User: How can a minibinder satisfy a site that mixes strand backbone in need of hydrogen bonds, greasy side chains and acidic groups? The target is stringent starvation protein B from Nautiliaceae, possibly one domain of it.

Target sequence: MIFEDLEFRNLKEKHAKEILSFLLQKQEEFDILCAYRDIDFNPSLPKHISSQFKDVIIFSLANYTLSTAHFEGEKLVFEAGFGEENFGSVVSVPIETILQISQNDTPLFINVSASIPKPKEEKPKNPFALNPRNKKLLD

Starting binder: QKKKKKKKKSISVILFFELKIGDKKEEFAVVIVVDADEDEDLEEEIEKKLKKKERMIEIYQKYYLAQ

Folding the sequences together gives this model.
Amino acid sequence: MIFEDLEFRNLKEKHAKEILSFLLQKQEEFDILCAYRDIDFNPSLPKHISSQFKDVIIFSLANYTLSTAHFEGEKLVFEAGFGEENFGSVVSVPIETILQISQNDTPLFINVSASIPKPKEEKPKNPFALNPRNKKLLD
Amino acid sequence: QKKKKKKKKSISVILFFELKIGDKKEEFAVVIVVDADEDEDLEEEIEKKLKKKERMIEIYQKYYLAQ
């Protein structure tokens, strides 16, 4: 399946970052649907909030949260408030976990591969796809 | 033009959706962050924000859970 191919997955991640970069540059409001895996919250959220998170999360980036959004490597980073107490935390979302980007319920980007965790640390038998030197060939 | 107070309150609302996949039932959570004005009904604002997410949730159910 093409959505399992590592090169295709990397292409979709690159496109997602380019679209996010455009939206941030224009300061356009948008929503992202993310797989919960590997999302980081700093400081960690109180248990009564974080224990409710499951498979996916929709973040709406608008106003203050949007103004704080930026990239740190291959992660989208932004500050958000959570719960009734507005507990502040810096959220770090790996771009590879972003399933959808939308504005006012209009889809702008879809990445089906983002629902599939990357291969475990087992070594695939395709060294070309995993060789860091080959990333330059994909530019 | 007229500046309101900085930083509005942001409230995260967690909604659970039940989905059937074959004979199994799966539940997933959607976290929606809502900017609420002090003068607005929070429940009504949450409902408005949810309507703007219906297609996003529908696409998720159709294409990502069917694999």

Model: It has to cover the nonpolar surface while giving polar groups partners. The structures and binding effects described here are predictions and may be mistaken. Initially, the binder's first strand touches target Q52, K54 and G83, its second strand runs beside target I58, and its second helix lies across target D31, L33, Q100 and P107. Each variant is made from and compared with the template, the best design so far.

User: What does E27T/R55K do?

Model: Binder E27, in the second strand, grazes target D55, while helical R55 contacts target D105 and P107. Predicted affinity increases, and this becomes the template. The binder shifts, with T27 touching target K54 and forming backbone hydrogen bonds to D55 and V56, while K55 keeps target D105. Better strand pairing is a plausible cause, as threonine suits strands, but neither mutation is isolated.

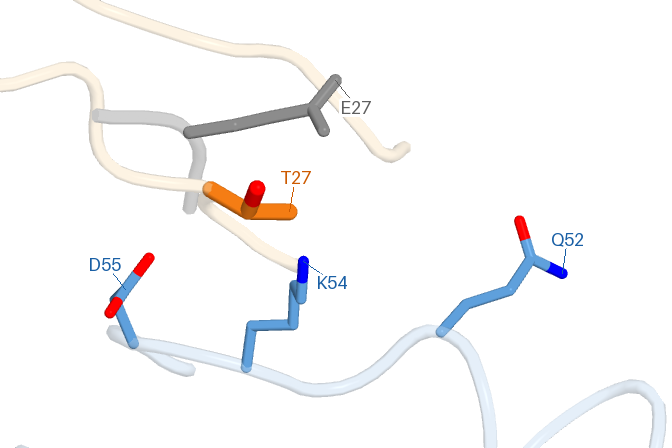
E27T near target Q52, K54 and D55, with the old side chain gray, the new one orange and target residues blue. The close-ups each come from a single predicted structure, whose polar contacts are dashed; only those that persist from model to model count as bonds in the text.

User: And K53A/M56I, in the second helix?

Model: K53 forms a salt bridge with target D31 and a hydrogen bond with S60, while M56 nestles among target D31, I32, L33, Q100 and S102. The modelled interface deteriorates sharply. In a shifted pose, A53 only skims target I58, and I56 gains target I58 but loses I32 and D105. Losing the charge pair probably hurts, as may isoleucine's branching.

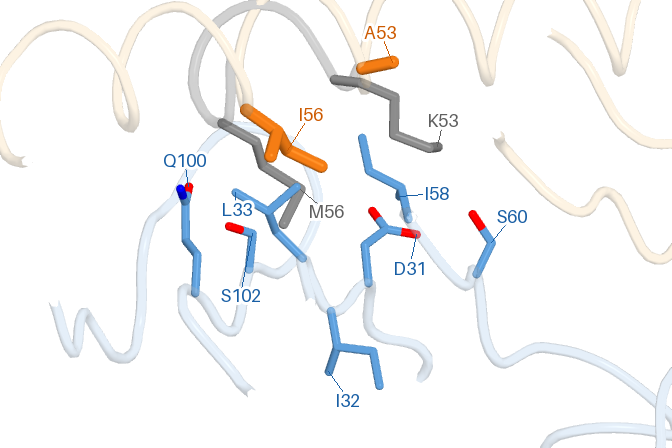
K53A/M56I near target D31, L33, I58 and S60.

User: What about F16S/E26W, in the strands?

Model: F16 rests on target Q52 and F53, and E26 sits beside the similarly charged target D55. The pair is predicted to diminish binding. S16 retains only target Q52, and W26 lies against D55. Reduced nonpolar coverage may outweigh any relief of repulsion.

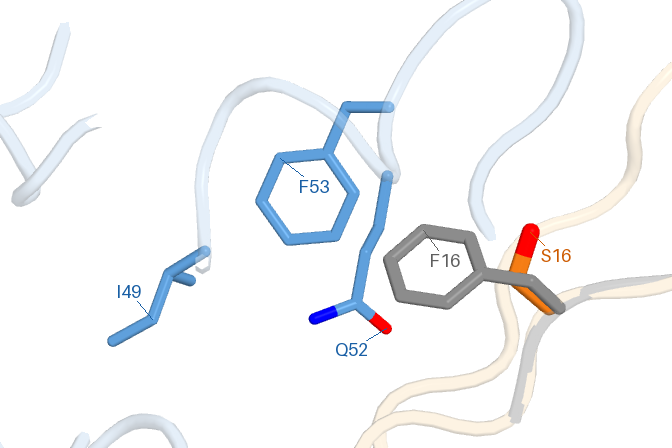
F16S beside target I49, Q52 and F53.

User: How does E54S/M56R fare?

Model: Helical E54 brushes target D105, and M56 fills the space by target L33 and Q100. This variant is far less likely to bind, by the model. No reliable placement emerges, so new contacts are unknown, but arginine may be too large and charged for that partly greasy space.

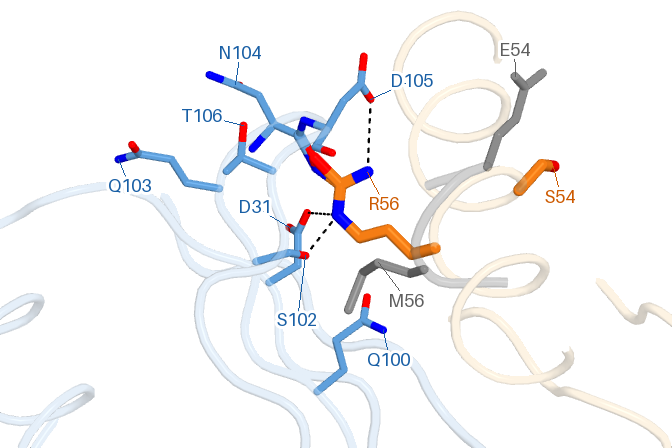
E54S/M56R near target D31, Q100, S102 and D105.

User: What follows from F28Y/V30L?

Model: These second-strand residues touch target V56 and I58, respectively. Predicted affinity decreases steeply. The pose changes, Y28 meets target D55 instead, L30 stays on I58, and binder T27 leaves target K54. The added hydroxyl or bulk may disturb the strand's seating.

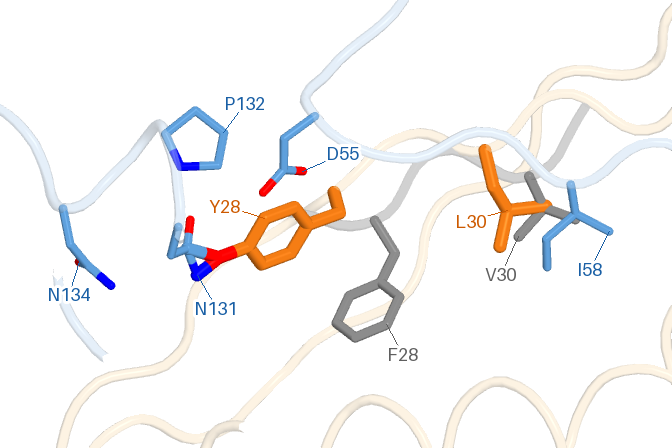
F28Y/V30L with target residues including D55 and I58.

User: And K6Q/E54P?

Model: K6, in the first helix, makes faint contact with target N86, as E54 does with target D105. The combination is predicted to be very damaging. Q6 has no lasting partner, P54 meets target D105, and the shift pulls binder I14 off target F82. Proline, which lacks a backbone hydrogen bond donor, probably distorts the second helix.

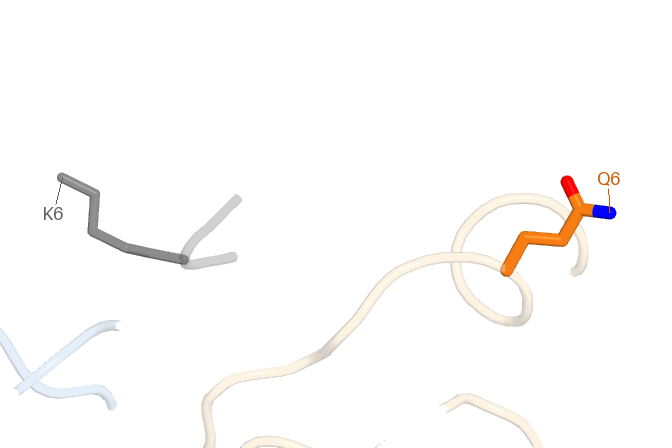
K6Q, with no target residue near enough to draw.

User: What happens with S12E/F28A?

Model: S12, in the first strand, hydrogen bonds to target G81 and N86, and F28 covers target V56. The modelled interface deteriorates. E12 bonds to target G81 and T65, but A28 hardly reaches V56. The new polar contact may not repay the loss of the ring.

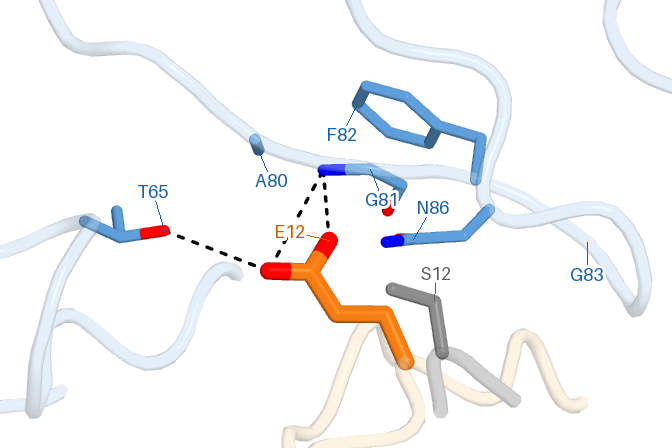
S12E near target T65, G81 and N86.

User: What about M56F/Y60M?

Model: Both helical residues touch target L33, with Y60 also reaching target V56 and L99. By the model, binding becomes much less likely. The binder has no dependable pose to inspect, though a rigid ring may fit poorly where flexible methionine sits.

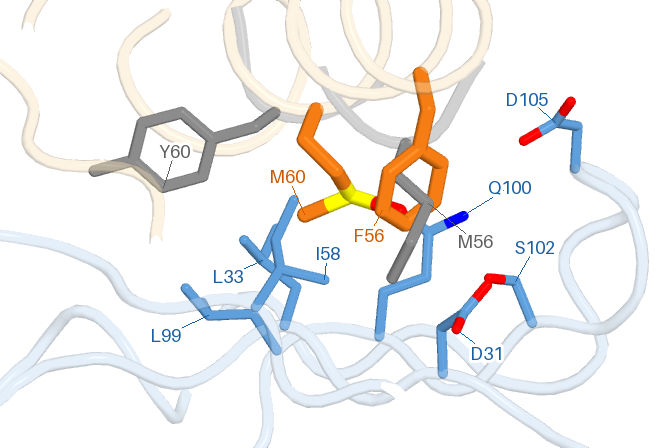
M56F/Y60M near target L33, I58, L99 and Q100.

User: And I14V/K52Y?

Model: First-strand I14 contacts target F53, F82 and G83, while helical K52 skims target D31, N104 and D105. These mutations are predicted to be tolerated, with no clear gain, so the template stays. V14 keeps target F82, Y52 leans on N104, and binder Y63 gains target V112. Those gains may offset the losses, which include hydrogen bonds to target D105.

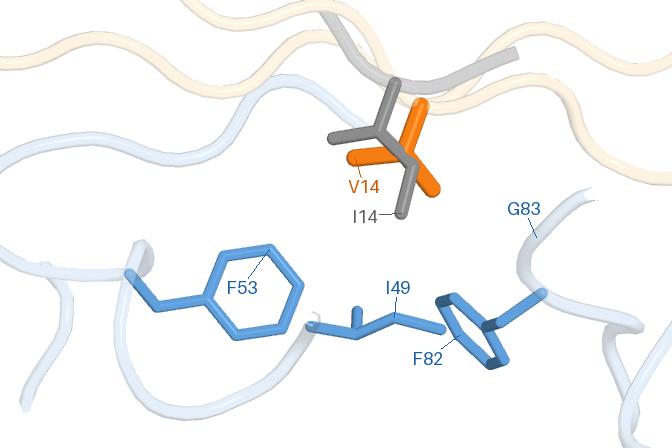
I14V beside target F53, F82 and G83.

User: How does S12D/V31A compare?

Model: S12 bonds to target G81 and N86, and second-strand V31 pairs with the backbone of target I58 while touching F59 and F82. Predicted affinity falls greatly. D12 scarcely reaches target G81, A31 loses F82, and binder T27 loses its backbone pairing with target D55. Lost hydrogen bonds and thinner packing could both contribute.

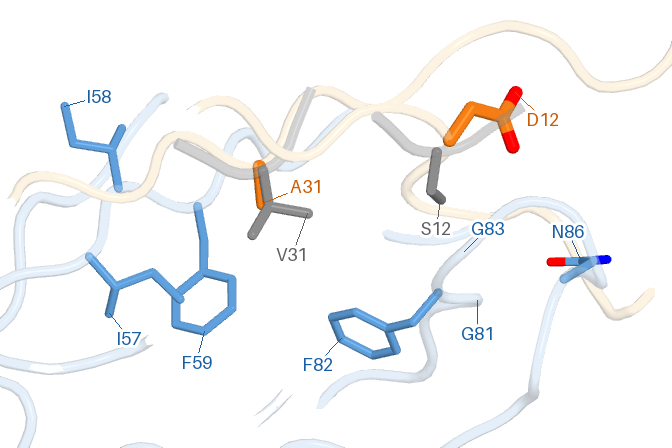
S12D/V31A near target I58, F59, G81 and F82.

User: What does F16L/M56I do?

Model: F16 covers target Q52 and F53, and M56's neighbours include target I32 and D105. The pair is predicted to diminish binding severely. L16 keeps only target Q52, I56 trades I32 and D105 for I58, and binder T27 again loses pairing with target D55. Neither branched replacement seems to reproduce the original fit.

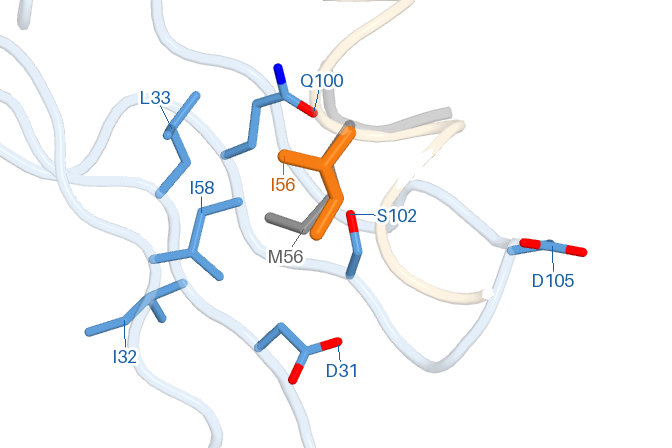
M56I among target D31, I32, L33 and I58.

User: And F16M/K53R?

Model: F16 has those same partners, and K53 engages target D31, I58 and S60. The modelled interface deteriorates markedly. M16 loses target F53, while R53 keeps both polar interactions but leaves target I58. Binder T27 loses pairing with target D55, yet other contacts form, so the size of the drop is not well explained.

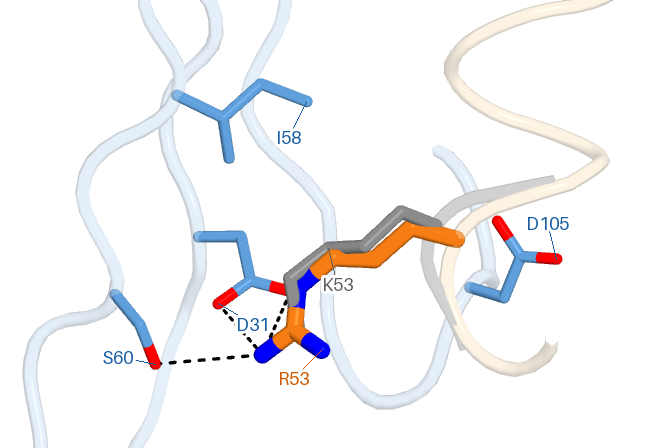
K53R near target D31, I58 and S60.

User: What about E26Q/K51H?

Model: E26 lies against acidic target D55, and helical K51 grazes target D105. Predicted affinity is essentially unchanged, and the template is kept. Both replacements hold the same partners, and binder Y63 gains target I110 and V112. Removing the repulsion apparently counts for little here.

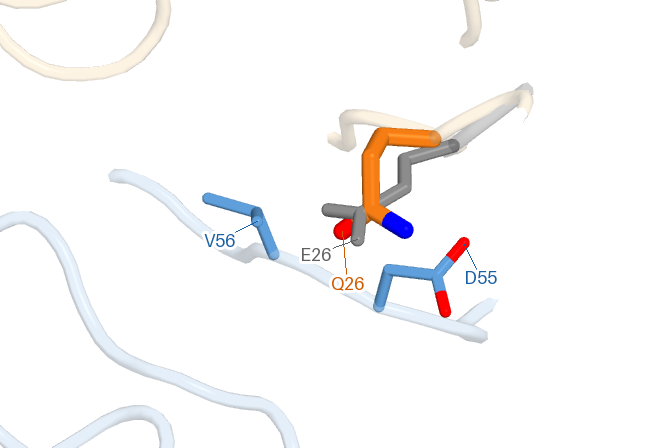
E26Q beside target D55 and V56.

User: How does E26D/I59Q fare?

Model: E26 adjoins target D55, and helical I59 sits against target Q100, P107 and I110. The model makes this variant far less likely to bind, and its placement is uncertain. Aspartate preserves the like charge, while glutamine may give up nonpolar contact without adequate replacement.

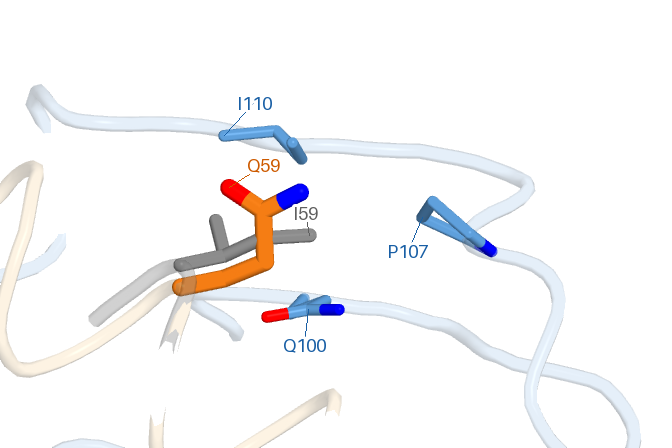
I59Q near target Q100, P107 and I110.

User: What comes of F28Y/M56L?

Model: F28 lies on target V56, and M56 is surrounded by target D31, I32, L33, Q100 and S102. Predicted affinity decreases drastically, leaving no trustworthy pose from which to read contacts. Leucine is close to methionine in size, so its forked shape may be the trouble. However, F28Y also appears in an earlier variant that fares badly, and either mutation could be responsible.

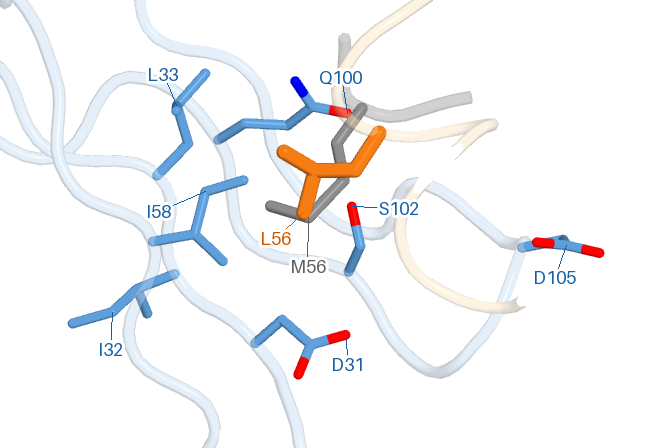
M56L among target D31, I32, L33, Q100 and S102.

User: And K7R/E26Q/V33F/I59R?

Model: First-helix K7 and second-strand V33 have no stable target partners, while E26 adjoins target D55 and I59 touches target Q100, P107 and I110. Together the mutations are predicted to boost binding, and all enter the template. R7 remains free and Q26 stays by target D55. F33 reaches target F59, T65, F78, A80 and F82, while R59 hydrogen bonds to target Q100 and S102 and keeps P107. Filling an aromatic patch and adding polar bonds are both plausible causes, though their shares cannot be separated.

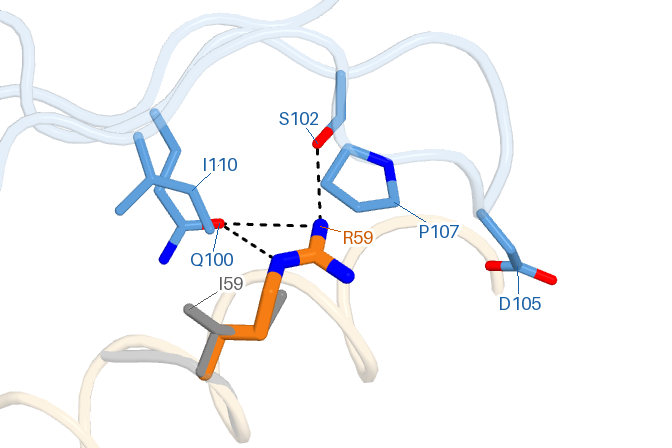
I59R near target Q100, S102 and P107.

User: What happens with Y60L/L65H?

Model: Y60 touches target L33, V56 and L99, and loop residue L65 touches target F3, V112 and I116. The modelled interface improves, giving a new template. L60 keeps only target L33, and H65 has no persistent contact. The binder resettles, bringing its F17 and F28 onto target I58 and its F33 onto target L61, away from F82. The benefit may come from this repositioning, since the mutated residues themselves touch less.

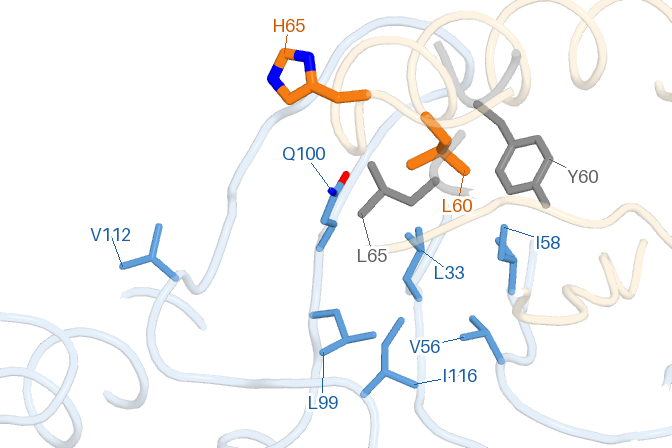
Y60L/L65H near target L33, V56, L99, V112 and I116.

User: How does K52R/M56I compare?

Model: In the current template, helical K52 rests against target N104, and M56 touches target D31, I58 and N104. The variant is much less likely to bind, by the model, and its position is too uncertain to reveal new contacts. Arginine preserves lysine's charge, and every variant carrying M56I fares badly, so suspicion falls on isoleucine, whose branch near the backbone suits a helix less well. That remains an inference, because M56I never appears alone.

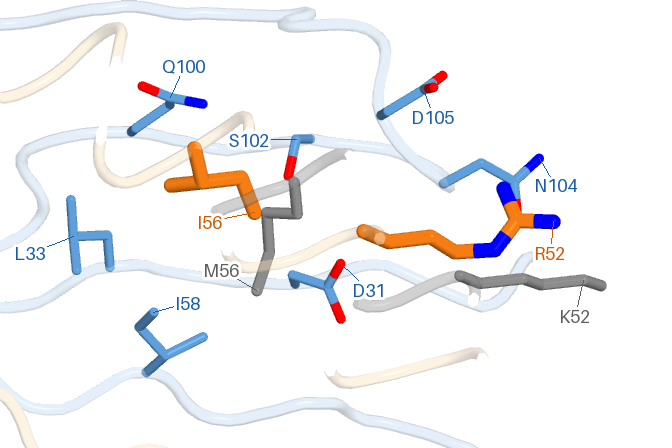
K52R/M56I near target D31, I58, N104 and D105.

User: What about R7M/K8S/E18Y/K52H?

Model: R7 and K8, in the first helix, only brush target Y64, first-strand E18 has no regular partner, and K52 leans on target N104. The set is predicted to be damaging, so the template stays. M7 settles against target Y64, S8 grazes target N86, Y18 remains free, and H52 keeps target N104. Elsewhere, binder S10 loses its hydrogen bond to target T65 and binder T27 leaves target K54, losses that may outweigh the added packing.

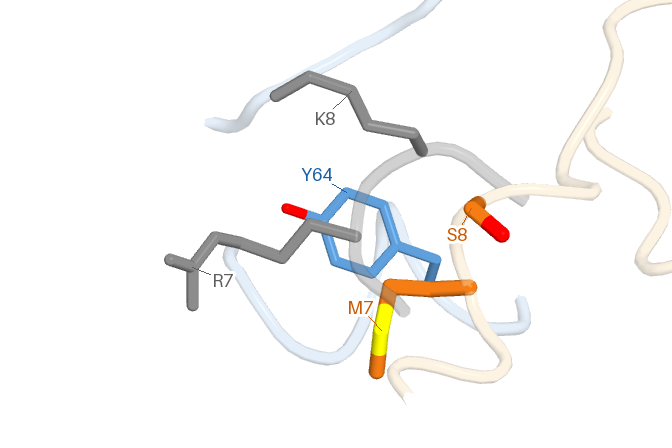
R7M/K8S beside target Y64.

User: Which design comes out best overall, and what does this target want from a binder?

Model: The best is the template reached with Y60L/L65H. It carries K7R/E26Q/E27T/V33F/R55K/I59R/Y60L/L65H and is far more likely to bind than the start, by the model, with a confidently predicted interface.

Final binder: QKKKKKRKKSISVILFFELKIGDKKQTFAVVIFVDADEDEDLEEEIEKKLKKKEKMIERLQKYYHAQ

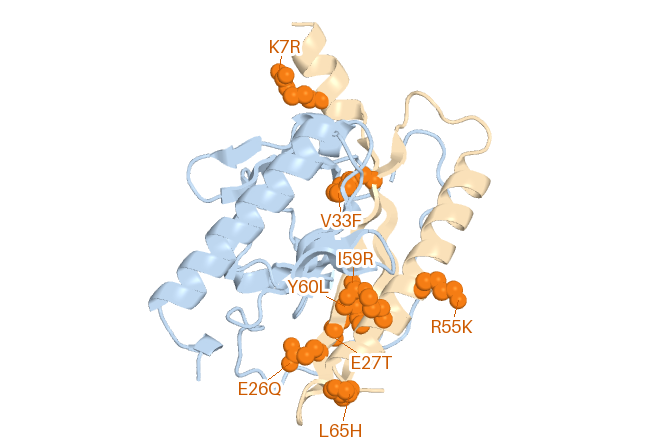
The whole final complex, with the target pale blue, the binder pale orange and side chains that differ from the start as orange spheres.

The predictions favor a binder strand that pairs with the target's backbone from D55 to S60, here through binder T27, A29 and V31. That strand does best with nonpolar side chains: F28 over target V56 and I58, V30 on target I58, V31 against target F53 and F59, and a large ring at position 33 among target F59, L61, T65 and A80. On the neighbouring strand, the small hydroxyls of binder S10 and S12 bond to target T65 and G81, while binder I14, F16 and F17 cover target F53, Q52 and I58, respectively.

On the second helix, the predictions favor lysine at 53 for the salt bridge to target D31, flexible, unbranched methionine at 56, and a long hydrogen bond donor such as arginine at 59 to reach target Q100 and S102. Binder L60 and Y63 add cover on target L33 and I110, and binder K49 pairs with target E29.

The modelled outcomes argue against replacing binder M56, F16, F28 or K53, putting an acid at position 12, shrinking V31, or placing proline in the second helix. All of those mutations come with others, so these cautions describe patterns across variants and do not establish the effect of any single residue.